A nanobody against a DUF3168 domain-containing protein from Rhodobacterales

Target sequence: MSYATSAALQMAIYDALQSDSAVSSVLSGHIYDALPSGSLPAIYALIGTEEARDRSDKTHSATLYLVTIRVISESAGFVGAKQAAGAICDAILGSNMVMTRGAISGCWFDRAYARSLKSGGREVSLRFRFHVDDRAITTV

Starting nanobody sequence: QVQLVESGGGLVQAGGSLRLSCAASGFTVSTHAMAWYRQAPGKEREWVAAIYTPGGRTKYADSVKGRFTISRDNAKNTVYLQMNSLKPEDTAVYYCYVNIGLAYWGQGTQVTVSA

The predicted pose of the binder on its target:
């Protein structure tokens, strides 16, 4: 198992979300891998927690990544957050990601949940599964 | 079904040029990011170039910037890699790639650059 492709995956996710027009229309580019200091936008996405699991076999080096993306909205209702979450799903599953190290061999929606926040806002949390090959062992 | 078929590889002298083609079927090349990867024997697979949607924005590995150009022809449902100023270190099998929920790879085309 290798964690060496984790940064490349996070950058591919970030680039796919920032370059997607539907995501941009809802989030106005407010996509973060770490919460900025200071005031936050009314709606934004965090590329959040990651879990990596070995999925290598005798001929392929592979890692399963479970990546959480959280949509945070200050609005009292879920519609805005769910619209942003839908756009994120389409962008991630619509396949505008290319990794500069390793390659995505598969990408799936895993689960989502929606909850109210203590602040009075709303969260929609999305988790995706990425199978990532780092090294191909090819028999010709 | 999704299929990618590469062609255009061969033997070329250093400083020469080749154009690789990736004919796609089962999906539309204009709606998905596509890429070229390469692998030399005994080495890790290496990303070479990508073309994105919409708008056709491109990115290149530092090792090929200024020498290689990725493009697509939507009418032919085909992606190309124009390789100029080829070097012996460009010798590899070149693979076309798309991710449509699952990764699809072509069979590869051999490029050999002799000194």
């Amino acid at each position: 198992m290798s964690y060496a492709t984790s940064a490349a995956l996070q950058m591919a996710i970030y680039d796919a979300l920032q370059s997607d027009s539907a995501v941009s229309s809802v989030l106005s580019g407010h996509i973060y891998d770490a919460l900025p200091s200071g005031s936050l936008p009314a709606i934004y996405a965090l590329i959040g927690t990651e879990e990596a699991r070995d999925r290598s076999d005798k001929t392929h080096s592979a890692t399963l990544y479970l990546v959480t993306i959280r949509v945070i909205s200050e609005s009292a209702g879920f519609v805005g957050a769910k619209q942003a979450a839908g756009a994120i799903c389409d962008a991630i599953l619509g396949s505008n990601m290319v990794m500069t190290r390793g390659a995505i061999s598969g990408c799936w929606f895993d689960r989502a949940y929606a909850r109210s926040l203590k602040s009075g806002g709303r969260e929609v949390s999305l988790r995706f599964r990425f199978h990532v090959d780092d090294r191909a062992i090819t028999t010709v | 079904q999704v299929q990618l078929v590469e062609s255009g590889g061969g033997l070329v002298q250093a400083g020469g040029s080749l154009r690789l083609s990736c004919a796609a079927s089962g999906f539309t090349v204009s709606t998905h990011a596509m890429a070229w990867y390469r692998q030399a024997p005994g080495k890790e697979r290496e990303w070479v170039a990508a073309i994105y949607t919409p708008g056709g924005r491109t990115k290149y590995a530092d090792s090929v910037k200024g020498r290689f150009t990725i493009s697509r022809d939507n009418a032919k449902n085909t992606v190309y890699l124009q390789m100029n100023s080829l070097k012996p270190e460009d010798t590899a099998v070149y693979y076309c790639y798309v991710n449509i929920g699952l990764a699809y790879w072509g069979q590869g085309t051999q490029v050999t650059v002799s000194a």

The site centers on the target's Gly94–Gly102 loop and the strand that follows, Ala103–Trp108, with Asp15 on a nearby helix. The nanobody lays CDR1 and CDR2 against the loop and pairs CDR3 with the strand, while framework side chains cover the stretch between. Numbering is sequential along each chain, not by an antibody scheme. All structures and binding effects here come from computation rather than experiment. Each candidate is compared with the parent sequence, the best design up to that point.

The first candidate, A33N with L102R, is computed to be unfavorable. Ala33 in CDR1 makes a backbone hydrogen bond with the target's Ser95 and sits against its Asn96, whereas Leu102 in CDR3 only grazes the strand. Asparagine may crowd the loop, but no reliable pose emerges to show it.

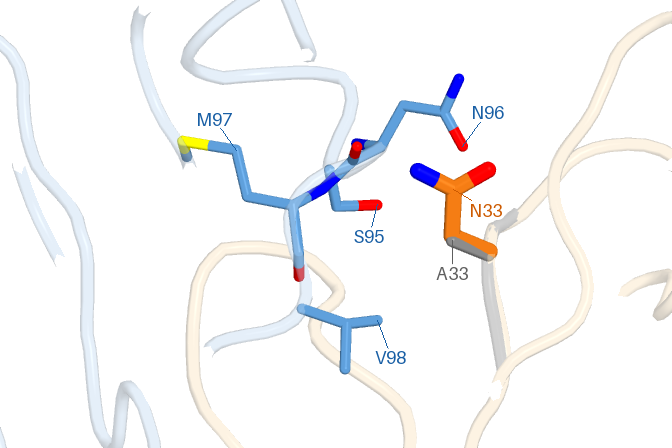
A33N overlaid on the parent pose near target Ser95–Val98, with the old side chain gray, the new one orange and the target blue. In every panel, a dashed line is a polar contact in that particular model; the text follows the consensus of the predictions, so the two can differ.

Y97N with A103G, both in CDR3, is also computed to be unfavorable, and its placement is uncertain. The parent's Tyr97 hydrogen-bonds to the backbone of target Ile104, and its Ala103 pairs with target Ser105. Asparagine probably cannot match tyrosine's reach, while glycine can in principle keep a backbone bond.

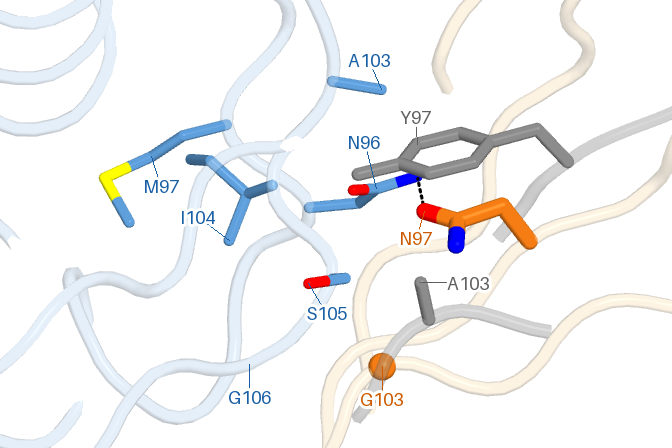
Y97N and A103G near target Asn96, Met97 and Ala103–Gly106.

Combining Y52D and N99L is computed to be unfavorable, with no dependable pose. The substitutions remove a CDR2 ring that rests on target Asn96 and alter the CDR3 residue whose backbone bonds to target Ser95. Lost packing or a disturbed loop could be responsible.

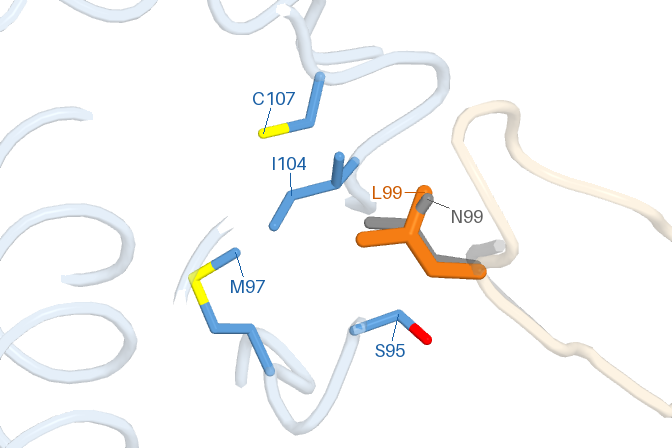
N99L overlaid on the parent pose near target Ser95, Met97, Ile104 and Cys107.

R57N with A103Y is computed to be unfavorable and leaves the complex poorly defined. Neutral asparagine cannot keep the salt bridge from CDR2's Arg57 to target Asp15, and tyrosine may be too bulky where alanine lies against target Ser105.

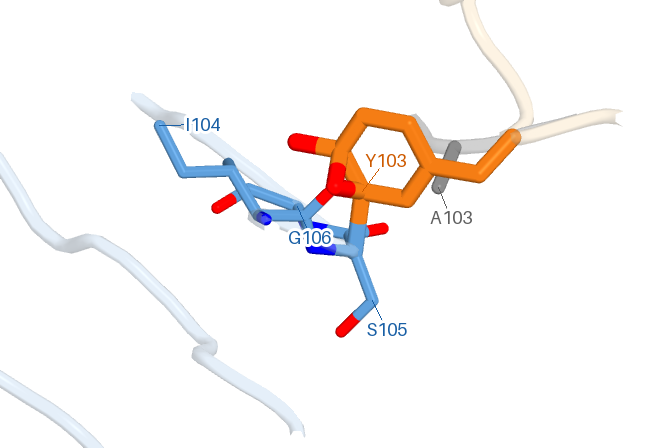
A103Y beside target Ile104–Gly106.

For K59M with G101S, the change is computed to be unfavorable. Methionine removes another CDR2 charge paired with target Asp15, and serine replaces a CDR3 glycine whose backbone bonds to target Cys107. The lost salt bridge is a plausible cause, though no trustworthy pose confirms it.

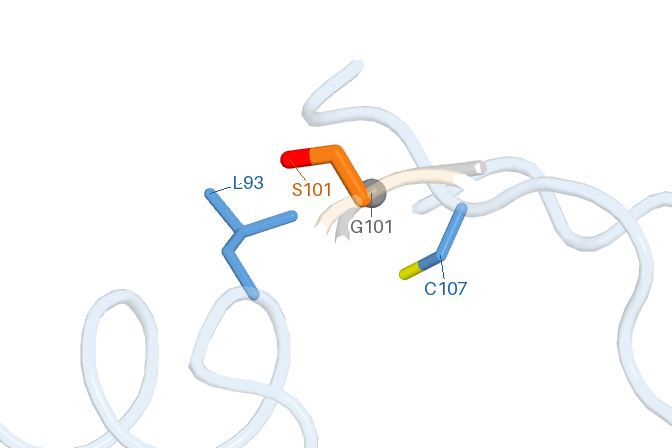
G101S near target Leu93 and Cys107.

H32S with N99T is computed to be unfavorable, again without a settled pose. The nanobody's His32 and Asn99 both hydrogen-bond to target Ser95, the latter through its backbone, so changing them together may loosen the hold on that loop.

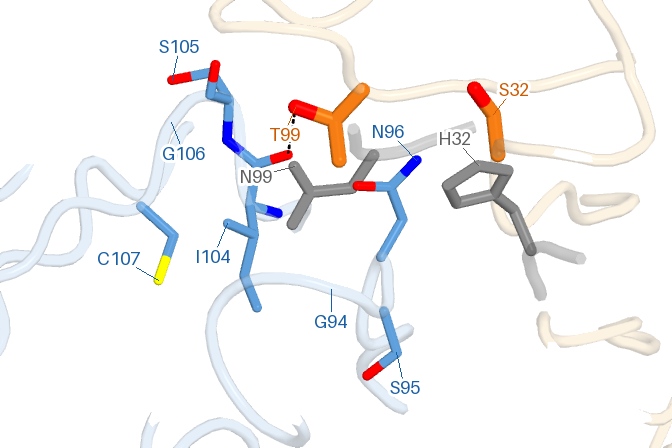
H32S and N99T near target Gly94–Asn96 and Ile104–Cys107.

The CDR3 pair N99F and L102G is computed to be unfavorable and cannot be placed with confidence. A large ring replaces the small amide near target Ser95, and the leucine that brushes target Trp108 is gone. Either could alter the shape of CDR3.

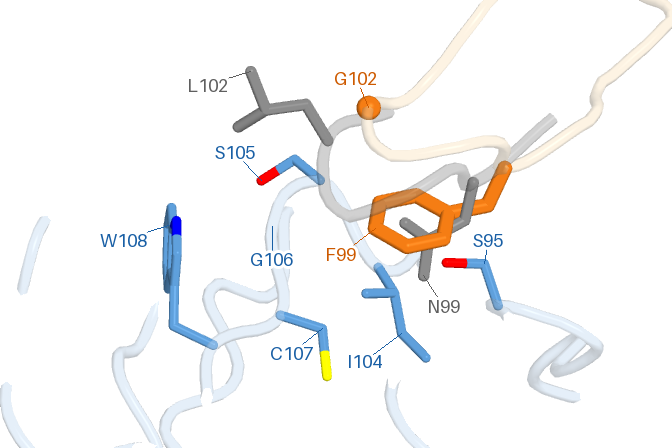
N99F and L102G near target Ser95 and Ile104–Trp108.

G101L with L102T is computed to be unfavorable. In the parent, Gly101 pairs with target Cys107 through its backbone and Leu102 contributes little. With no reliable pose for the candidate, these contacts do not explain the result.

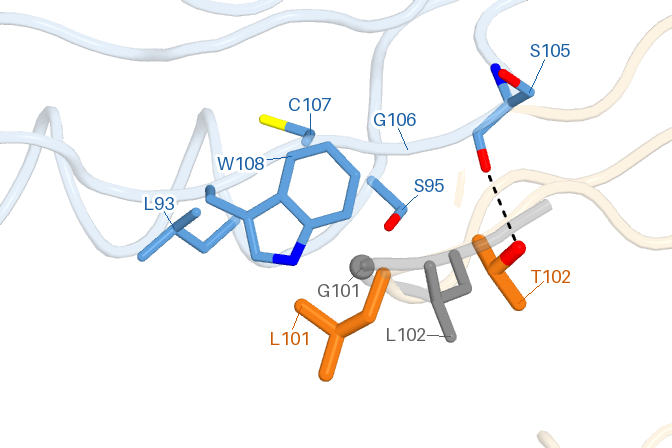
G101L and L102T near target Leu93, Ser95 and Ser105–Trp108.

Y52V together with A103R is computed to be unfavorable, and its docking is unresolved. Valine offers less surface than tyrosine to target Asn96, and arginine may not fit against target Ser105. The parent sequence is still the starting design.

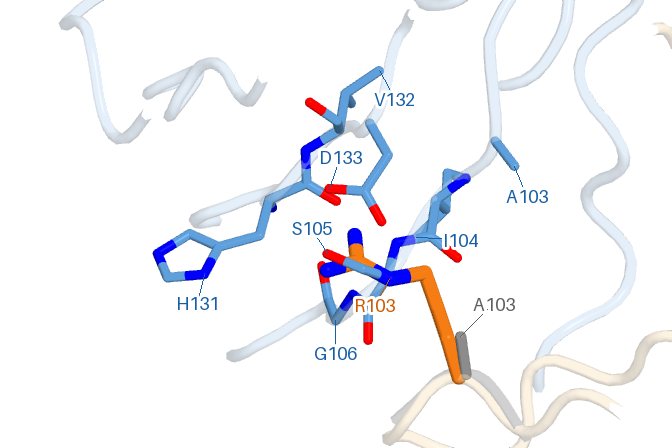
A103R overlaid on the parent pose near target Ala103–Gly106 and His131–Asp133.

T31Q with T53R is computed to be strongly favorable. In CDR2, Arg53 keeps threonine's backbone hydrogen bond to target Asn96, adds a bond to the backbone of target Gly94, and lies against both residues. In CDR1, Gln31 just brushes that glycine, where threonine had no steady contact. Framework Arg45 also gains a bond to the backbone of target Asp133. Arginine's length and hydrogen-bond donors suit an exposed loop backbone, although neither substitution is tested alone. Both enter the parent sequence.

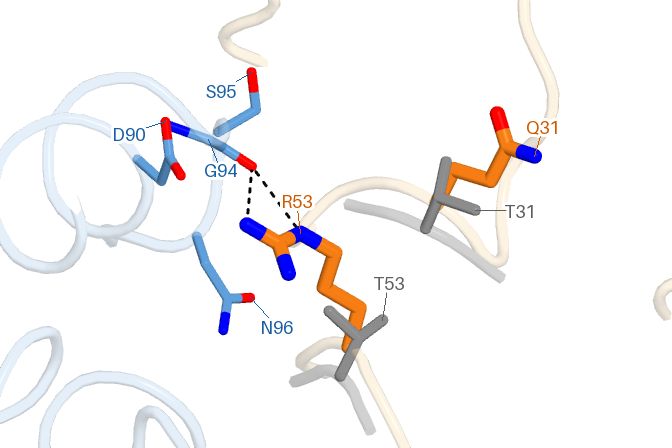
T31Q and T53R near target Asp90 and Gly94–Asn96.

L102P with A103G is computed to be favorable. Pro102, like leucine, only skims the strand, and Gly103 keeps the backbone bond to target Ser105 without alanine's packing. The nanobody's Asn99 trades its backbone bond to target Ser95 for packing there and a bond to the backbone of target Met97. Framework Tyr37 and Trp47 lose their packing on target Ala103 and Val98, respectively. This mixed exchange does not clearly explain the gain, but both substitutions carry forward. Since A103G also accompanied Y97N, the tyrosine now looks the likelier cause of that earlier setback.

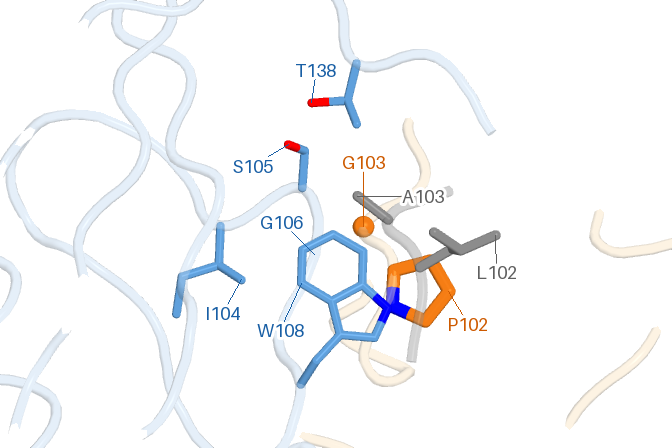
L102P and A103G near target Ile104–Gly106, Trp108 and Thr138.

R53L with G103R is computed to be strongly unfavorable, with no credible pose. Leucine cannot make a side-chain hydrogen bond to the backbone of target Gly94, and arginine again puts bulk beside target Ser105.

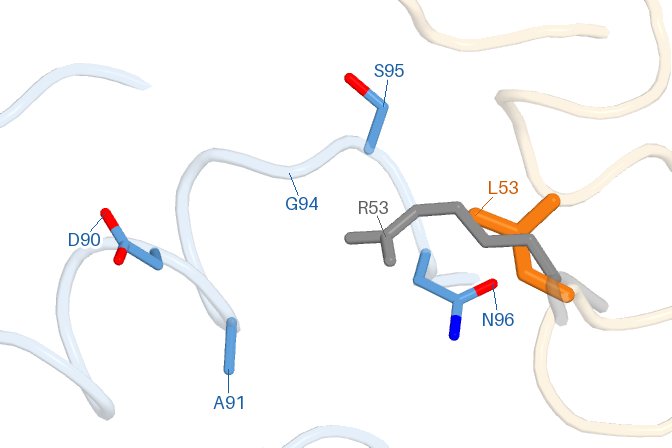
R53L overlaid on the parent pose near target Asp90, Ala91 and Gly94–Asn96.

G101T with P102L is computed to be favorable. Where the parent's Gly101 bonds to target Ser95, Thr101 pairs with the backbone of target Cys107, and both it and the restored Leu102 rest on target Trp108, whose broad ring suits their nonpolar surfaces. The nanobody's Asn99 returns to its backbone bond with target Ser95, giving up its recent contacts, His32 bonds to that serine too, and Trp47 regains target Val98. CDR3 appears better seated along the strand, and this candidate becomes the parent sequence.

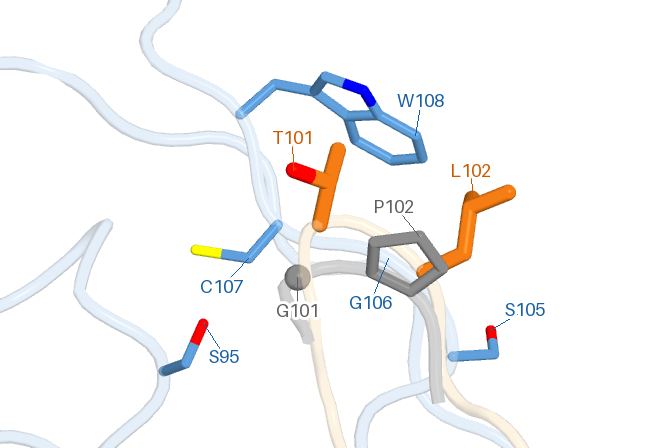
G101T and P102L near target Ser95 and Ser105–Trp108.

R57N with G103N is computed to be strongly unfavorable and yields no secure placement. The parent's Arg57 reaches both Asp15 and Ser19 on the target, and asparagine lacks its charge and length. The other asparagine may crowd the pairing with target Ser105.

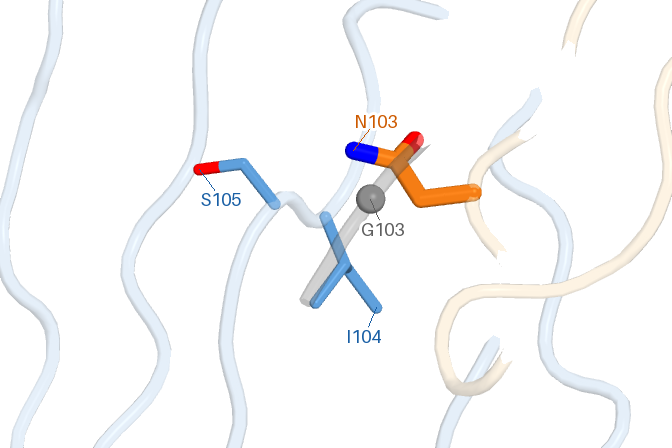
G103N beside target Ile104 and Ser105.

R53H with N99V is computed to be strongly unfavorable, its pose likewise uncertain. Histidine probably falls short of arginine's reach to target Gly94, while valine changes a residue that bonds to target Ser95 and rests on target Ile104.

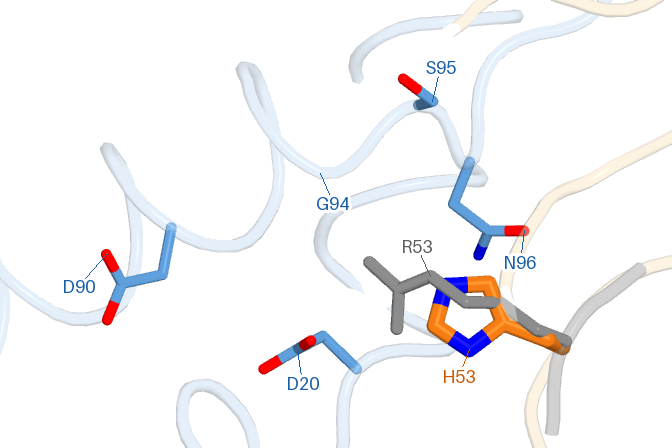
R53H near target Asp20, Asp90 and Gly94–Asn96.

The best design therefore carries T31Q, T53R, G101T and A103G. It is predicted to be far better than the start, with a confidently modelled interface.

Final nanobody sequence: QVQLVESGGGLVQAGGSLRLSCAASGFTVSQHAMAWYRQAPGKEREWVAAIYRPGGRTKYADSVKGRFTISRDNAKNTVYLQMNSLKPEDTAVYYCYVNITLGYWGQGTQVTVSA

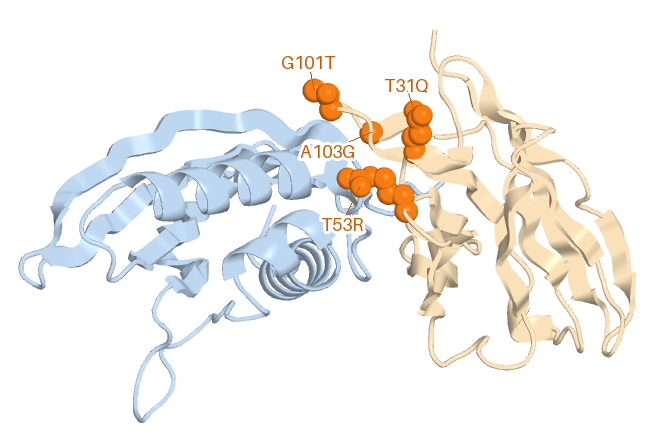
The final complex, with the target pale blue, the nanobody pale orange and the substituted side chains as orange spheres.

The predictions favor a binder that hydrogen-bonds to the target's loop and strand together, often through backbone. At the target's Gly94–Asn96, they favor the nanobody's Arg53 for reach, supported by His32, a small Ala33, an aromatic Tyr52 and Asn99. Along the strand, they favor Tyr97 at target Ile104, a small residue at binder position 103, and Thr101 with Leu102 against target Trp108. Positive side chains at binder positions 57 and 59 suit target Asp15. The nanobody's Ala35, Tyr37, Trp47, Ala50 and Trp105 cover the target's Val98–Thr100 and Ala103, though none is varied.

On the binder, the predictions argue against anything larger than alanine at 103, replacing Asn99, removing the charges facing target Asp15, or shortening Tyr52, Arg53 or Tyr97. Because every candidate changes two residues at once, these preferences remain inferences from pairs.